# Swapping side chains on a nanobody against an Erwiniaceae tautomerase family protein

Let's begin with the surface our nanobody covers. On this tautomerase family protein from Erwiniaceae, it is mostly loops, taking in both ends of the chain and a mix of acidic, basic and aromatic side chains.

Here is the target: MPFSRIALPVGTTSDFRTSLSEILHLTLVDFFDVPPDDCFQLLDEYAPEQRVFPRHYLGGPRSEGFIWFHITAGRPRSVEQKQQFYHHLAHRLSSELAVRPEDVMVTLSFTQPEDWSFACGNAFHWPAENTL

And our starting binder: QLQLQESGPGLVKPSETLSLTCTVSGGPLLAIGYLNGWIRQPPGKGLEWIGHINFVGVTSYNPSLENRVTISVDTSKNQFSLKLSSVTAADTAVYYCARWRYVADWDLIIDYRGQGTLVTVSS

This is the structural model for those sequences.
């Protein structure tokens, strides 16, 4: 269930957005142990006047192709998992879609089960798990 | 049907490395959404998770063991392995290889477990 918001500029093709979505999902599956069917994404397109960001803040130079991945997940991932995720996401976007690595920004938020209501106003409650 | 079979020495000397192999038959070693790994049960105690490795080789280990444990795969033999270094008598246990999947972010289930193999640490 990680839920992702992908902030990108208007003017991309449908094929680009479909590929972008798939690359993000498969990277989450590969490096965050996300089940293959757990895909929640909104692709948020912004006009130029709605996009305000520095070109050189802790990286860059950023271009008008700047993309922000805002990912809300459940359980925490390790530092190693996060580092692998950042590396492989940027690498795959570059190699498969020609996205400049300087234009890839990721933020992560981790949550507790009680922070979620998936439907019908019901609080999410995860029963005790037997994994052994 | 997929099956897991442990193999390795049943006796290991203190301070040496415990080395076990799990052979996967009836299915692929690596599959998206699945984790391969190890559990143990010391005599008279409950089950203890050791660690697992995912489809692309990302490992997760029990913090109490992480300094001594390595889990790896050998795709050519359809096998994955456990190495636990610097063993003591406290490492005497029945060792199981296992395969899990996440159903949801907090819902990890065990799909398969081997029959187990006793490893005794004794001088």
């Amino acid at each position: 269930m990680p839920f992702s918001r992908i902030a990108l500029p208007v003017g991309t093709t449908s094929d680009f957005r479909t590929s972008l979505s798939e690359i993000l999902h498969l990277t989450l599956v590969d490096f965050f142990d996300v089940p293959p069917d757990d895909c929640f994404q909104l692709l948020d397109e912004y006009a130029p006047e709605q996009r305000v960001f520095p070109r050189h803040y802790l990286g860059g130079p950023r271009s008008e192709g700047f993309i922000w991945f805002h990912i809300t997940a459940g359980r925490p991932r390790s530092v190693e998992q996060k580092q692998q995720f950042y590396h492989h996401l940027a690498h795959r976007l570059s190699s498969e879609l020609a996205v400049r690595p300087e234009d890839v920004m990721v933020t992560l938020s981790f949550t507790q089960p009680e922070d979620w209501s998936f439907a019908c106003g019901n609080a999410f409650h995860w029963p005790a798990e037997n994994t052994l | 049907q997929l099956q897991l079979q442990e193999s390795g020495p049943g006796l290991v000397k203190p301070s040496e490395t415990l080395s076990l192999t799990c052979t996967v038959s009836g299915g692929p070693l690596l599959a998206i959404g699945y984790l391969n790994g190890w559990i143990r049960q010391p005599p008279g105690k409950g089950l203890e998770w050791i660690g697992h490795i995912n489809f692309v080789g990302v490992t997760s280990y029990n913090p109490s063991l992480e300094n001594r444990v390595t889990i790896s795969v050998d795709t050519s033999k359809n096998q994955f392995s456990l190495k636990l270094s610097s063993v003591t008598a406290a490492d005497t246990a029945v060792y199981y290889c296992a395969r899990w999947r996440y159903v949801a972010d907090w819902d990890l289930i065990i799909d398969y477990r081997g029959q187990g193999t006793l490893v005794t640490v004794s001088s």

Every structure and binding effect here is computed, and none is measured in a laboratory. Numbering runs sequentially along each chain, without an antibody scheme. Each step modifies the best design so far, the incumbent.

## Asp105Gln

The binder's Asp105, in CDR3, forms salt bridges with target Arg75 and Arg77 and hydrogen bonds to the nearby backbone. We swap in glutamine.

This variant, the prediction says, will lose much of its affinity. No reliable pose emerges, but a neutral amide presumably serves those arginines poorly.

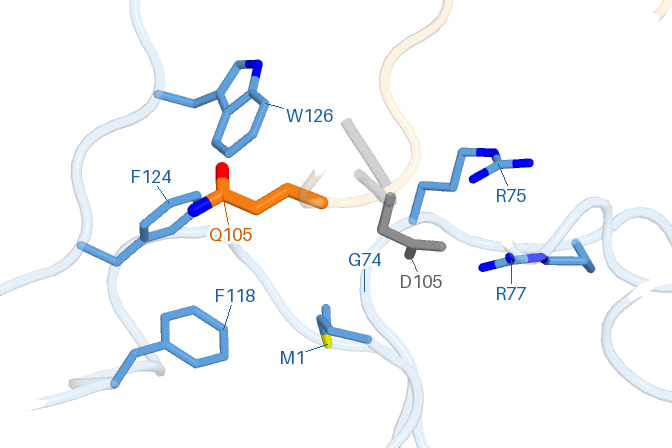
Asp105Gln laid onto the earlier pose, with the old side chain gray, the new orange, and target residues, including Arg75 and Arg77, blue. The close-ups each come from a single predicted structure, whose polar contacts are dashed; some don't hold up in repeat predictions, and the text doesn't count them.

## Val56Leu+Asp105Ser

Now serine replaces that aspartate, and leucine replaces CDR2's Val56, which rests against target Asp30 and Phe31.

Against the incumbent, the pair likely loses heavily on predicted binding, and its placement is uncertain. The missing charge is again a suspect, though we cannot separate the swaps.

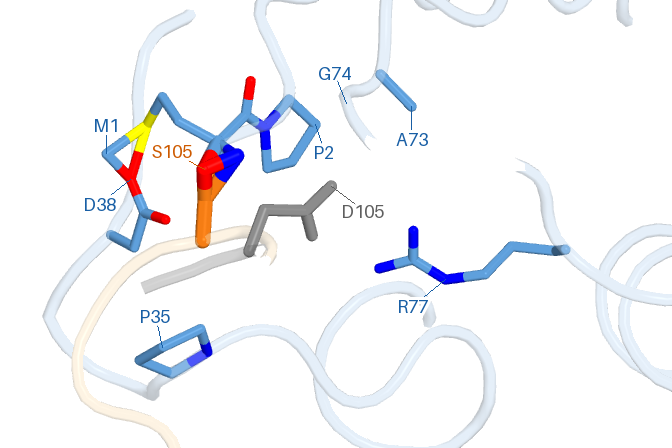
Asp105Ser, with target Met1, Gly74 and Arg77.

## Leu35Gln

In CDR1, Leu35 only grazes target Asp33. We try glutamine.

In this variant, modelled binding is far stronger, and it becomes the incumbent. Gln35 settles against Asp33, and the binder's His52 gains a hydrogen bond to the same residue, while some contacts elsewhere lapse. An amide is probably a better neighbour for a carboxylate than a hydrocarbon is.

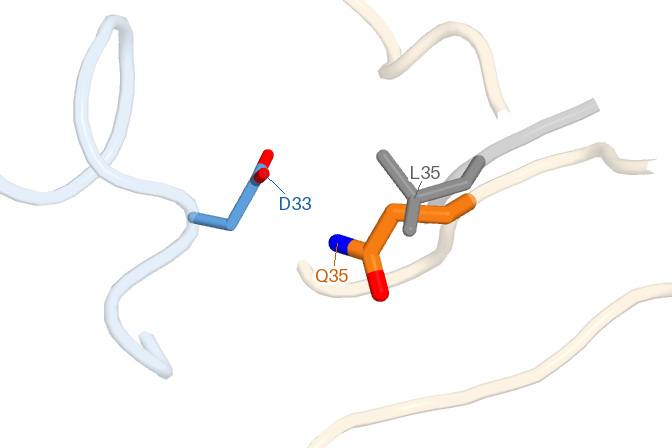
Leu35Gln beside target Asp33.

## Gln35Lys

We stay with that glutamine, lying against target Asp33, and make it lysine.

The predicted outcome is a large loss of affinity, with no dependable structure. An opposite charge is apparently not enough; the site may need the amide's length or hydrogen bonding geometry.

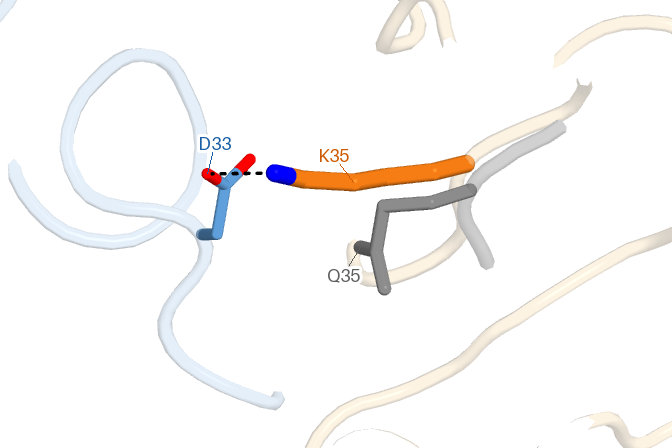
Gln35Lys beside target Asp33.

## His52Trp

His52, in CDR2, hydrogen bonds to target Asp33. We put tryptophan there.

This variant is expected to lose affinity sharply. Tryptophan hardly reaches Asp33, and the binder's Gln35 loses its contact there too. The larger ring seems to disrupt this polar cluster, and new CDR3 contacts do not compensate.

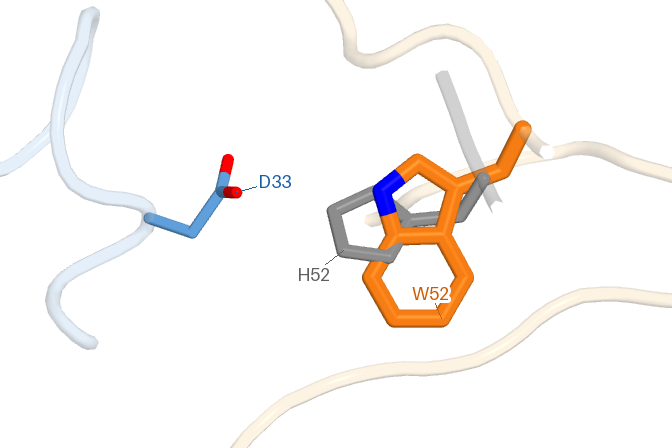
His52Trp near target Asp33.

## Tyr102Lys

Back in CDR3, Tyr102 lies against target Asp33 and Arg75. It becomes lysine.

Against the incumbent, Tyr102Lys likely loses by a wide margin on computed binding. We have no trustworthy pose, but a flexible cation plausibly fits beside an arginine less well than a flat ring does.

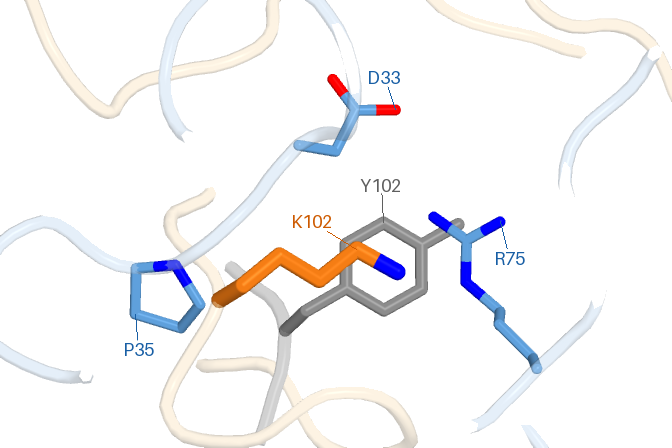
Tyr102Lys, with target Asp33, Pro35 and Arg75.

## Ala104Asn

Further along CDR3, Ala104 touches target Phe124. We swap in asparagine.

Here the predicted grip is stronger than the incumbent's, and we carry the swap forward. Asn104 merely brushes target Asp38, Arg75, Phe124 and Trp126. Elsewhere, binder Trp49, Tyr102 and Asp105 pick up target Leu132, Pro35 and Pro2 respectively, though Asp105 gives up some contact with Arg75. The benefit may be indirect, through a resettled loop.

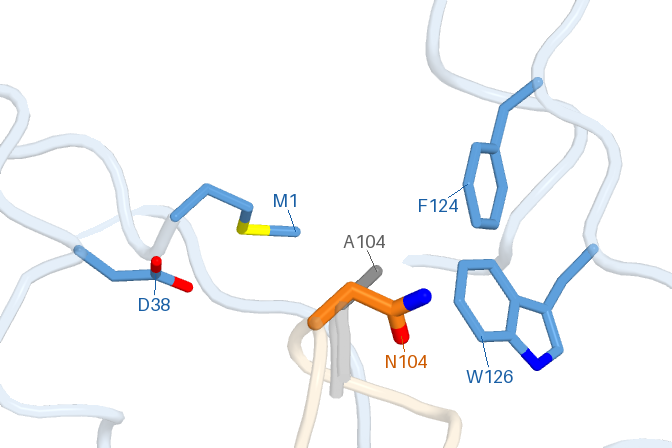
Ala104Asn, with target Asp38, Phe124 and Trp126.

## Ser60Ala+Trp100Leu

CDR2's Ser60 skims target Asp33 and Gln81, while CDR3's Trp100 now has no lasting target partner. They become alanine and leucine.

The predicted outcome is a gain of affinity, giving us a new incumbent. Neither new side chain makes much contact, but binder Gln35 takes over from His52 in hydrogen bonding to target Asp33, and binder Ile109 meets target Asn130. Smaller residues may let their neighbours adjust; neither swap can take the credit alone.

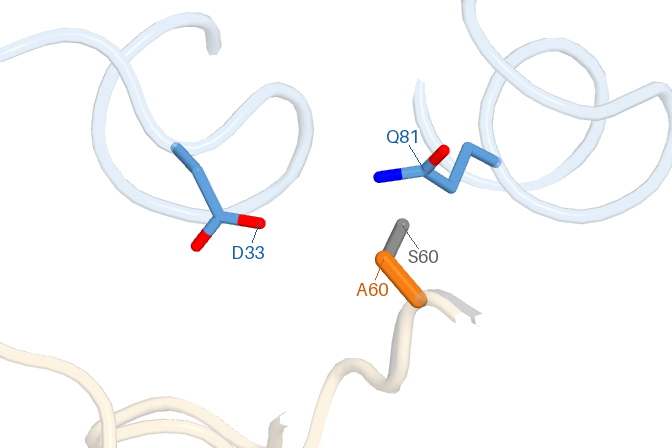
Ser60Ala, with target Asp33 and Gln81.

## Tyr102Gln+Asp105Tyr

Binder Tyr102, against target Asp33, Pro35 and Arg75, becomes glutamine. Asp105, the arginines' partner, becomes tyrosine.

This variant is predicted to shed much of its affinity, and it cannot be placed reliably. Removing the ring, removing the charge or adding bulk at 105 could each be responsible.

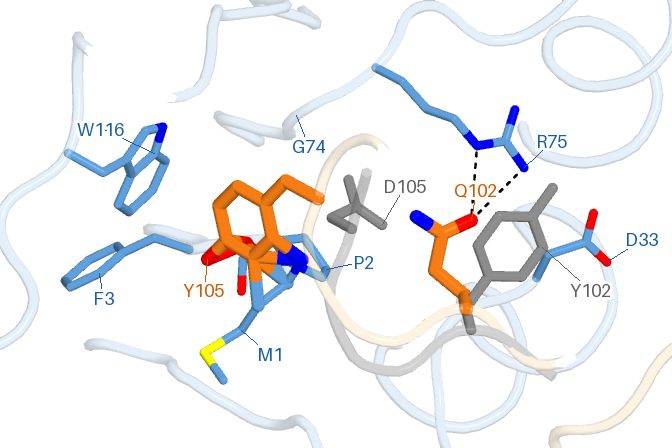
Tyr102Gln+Asp105Tyr, with target Met1, Asp33 and Arg75.

## Ile109Val

CDR3's Ile109 leans on Asn130 in the target's tail. We trim it to valine.

Ile109Val likely ties on predicted binding, so the incumbent stays. Valine touches target Thr131 instead, suggesting an adaptable contact.

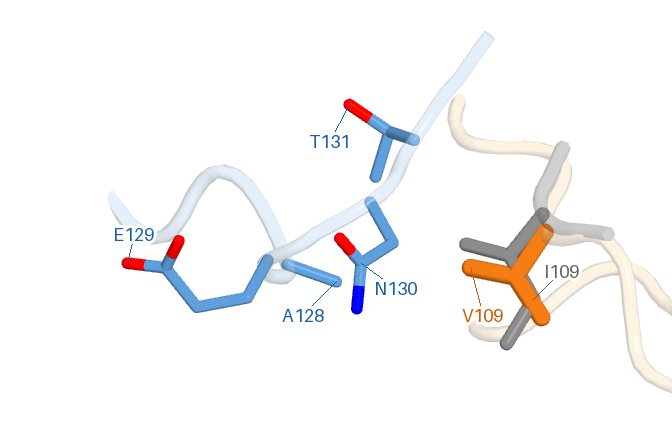
Ile109Val, with target Asn130 and Thr131.

## Ile32Val+Thr59Leu

Ile32 in CDR1 lightly contacts target Val29 and Pro36, and Thr59 in CDR2 just reaches target Gln81. We try valine and leucine.

Modelled binding is about as strong as in the incumbent, which we keep. Both replacements make the same glancing contacts, so these positions probably contribute little.

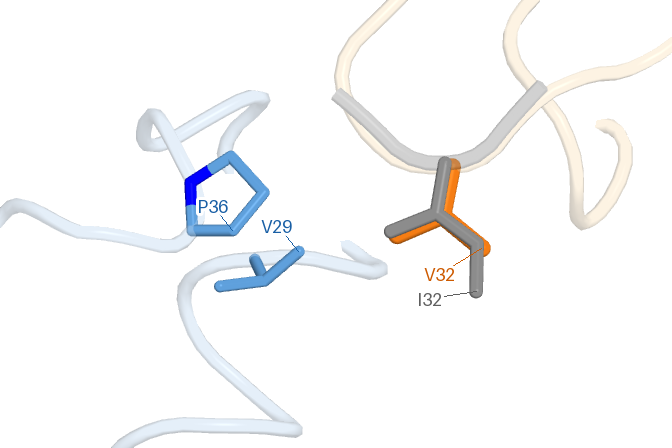
Ile32Val, with target Val29 and Pro36.

## Val56Lys

The binder's Val56 sits against target Asp30. We give it lysine's length and charge.

The predicted outcome is essentially unchanged affinity, and valine stays. Lysine keeps the Asp30 contact but approaches target Arg92, so attraction and repulsion may cancel.

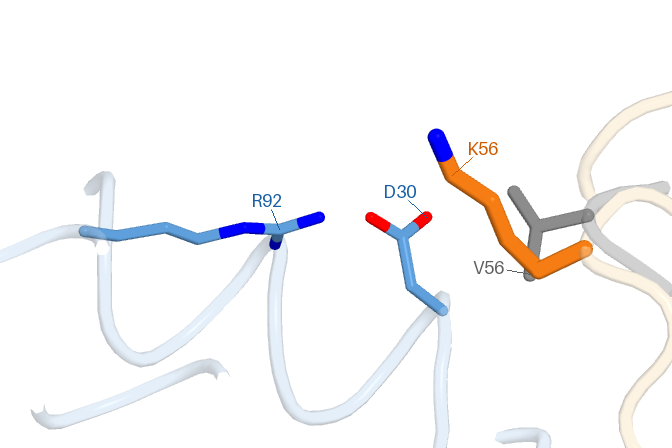
Val56Lys, with target Asp30 and Arg92.

## Asp105Met

Besides bridging the arginines, binder Asp105 now touches target Met1, Pro2 and Gly74. We swap in methionine.

This variant is expected to lose affinity. Methionine keeps the main-chain hydrogen bonds to target Arg75 and reaches Ala73, Trp116 and Phe118, but the salt bridges vanish. Hydrophobic contact seems to repay only part of that cost.

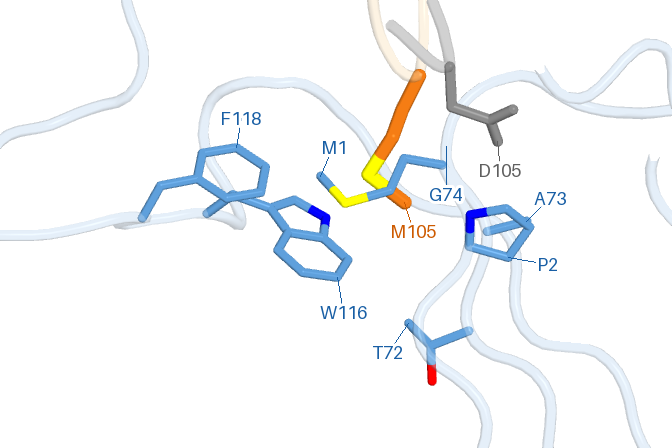
Asp105Met, with target Ala73, Trp116 and Phe118.

## Asp105Glu+Asp107Phe

Now the salt-bridging Asp105 becomes glutamate, while its CDR3 neighbour Asp107, touching target Thr131, becomes phenylalanine.

Against the incumbent, the pair likely ties on computed binding and is not adopted. Glutamate preserves both salt bridges, and phenylalanine adds target Pro113 and Trp126. That fits charge mattering more than length at 105, although the swaps could offset each other.

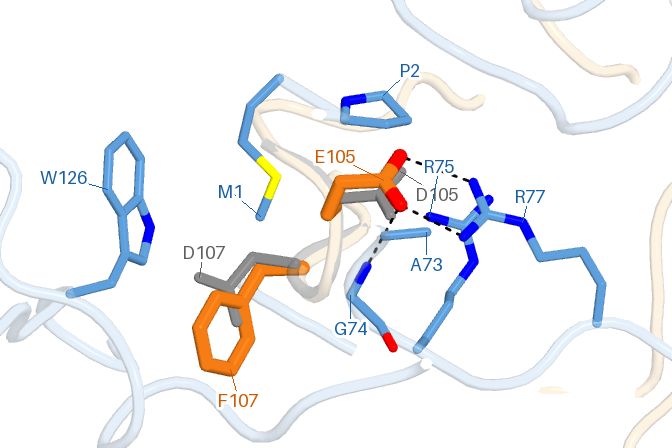
Asp105Glu+Asp107Phe, with target Arg75, Arg77 and Trp126.

## Tyr102Arg+Trp106Leu

CDR3's Trp106 nestles among target Met1, Gly74, Arg75, Gln112, Pro113, Trp116 and Phe124, hydrogen bonding to Thr111's backbone. It becomes leucine, while binder Tyr102, beside target Asp33 and Arg75, becomes arginine.

Predicted binding is far weaker than the incumbent's, with no convincing pose. Leucine probably underfills the pocket, and arginine may repel Arg75, but we cannot apportion the loss.

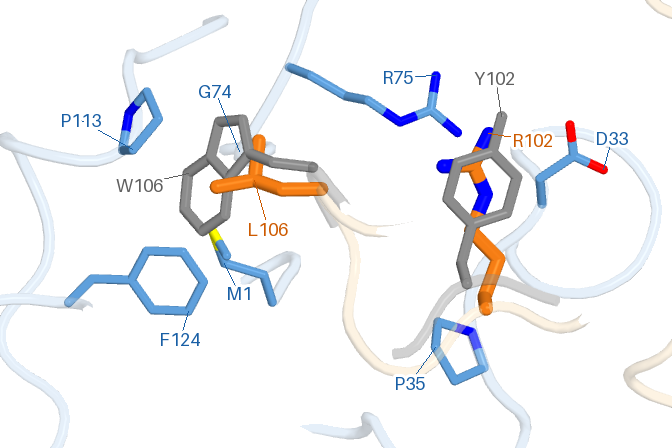
Tyr102Arg+Trp106Leu, with target Asp33, Arg75, Pro113 and Phe124.

## Ile109Thr

We return to binder Ile109, against target Asn130, and try threonine.

The prediction is no real change in affinity, so isoleucine remains. Threonine only skirts target Asn130 and Thr131, suggesting that close hydrophobic contact is dispensable here.

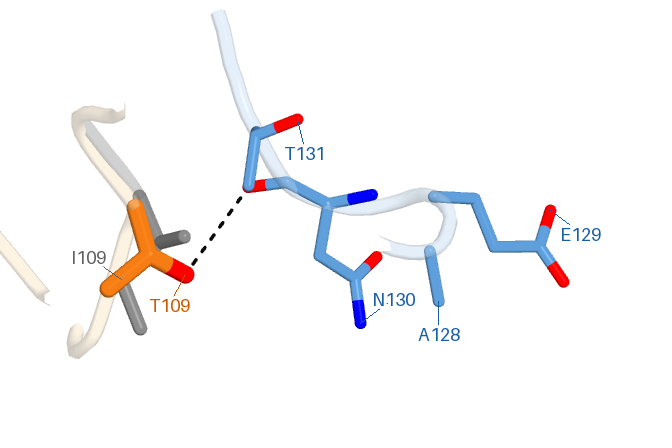
Ile109Thr, with target Asn130 and Thr131.

## Leu35Gln+Ser60Ala+Trp100Leu+Ala104Asn

Together, these swaps give our best design, with a confidently modelled interface and predicted binding far better than at the start.

Its sequence is: QLQLQESGPGLVKPSETLSLTCTVSGGPLLAIGYQNGWIRQPPGKGLEWIGHINFVGVTAYNPSLENRVTISVDTSKNQFSLKLSSVTAADTAVYYCARLRYVNDWDLIIDYRGQGTLVTVSS

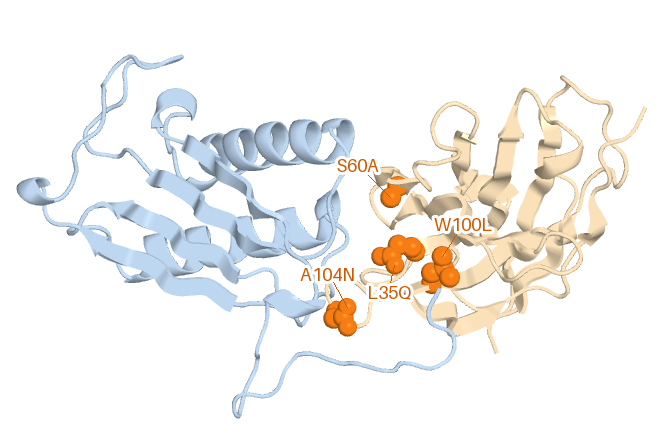
The whole final complex, target pale blue and binder pale orange, with side chains that differ from the start as orange spheres.

So what does this target want? The predictions favor a CDR3 with an acid at 105 for target Arg75 and Arg77, and tyrosine at 102 across target Asp33, Pro35 and Arg75. Tryptophan at 106 fills the neighbouring pocket, though no swap tests it alone. Around target Asp33, they favor glutamine at binder position 35 and histidine over tryptophan at 52. They also prefer Asn104, and Ala60 together with Leu100, perhaps for indirect reasons.

Binder positions 32, 56, 59 and 109 look tolerant. What the predictions warn against is neutralizing 105, crowding 52, or putting lysine at 35 or 102 simply because a target acid lies nearby.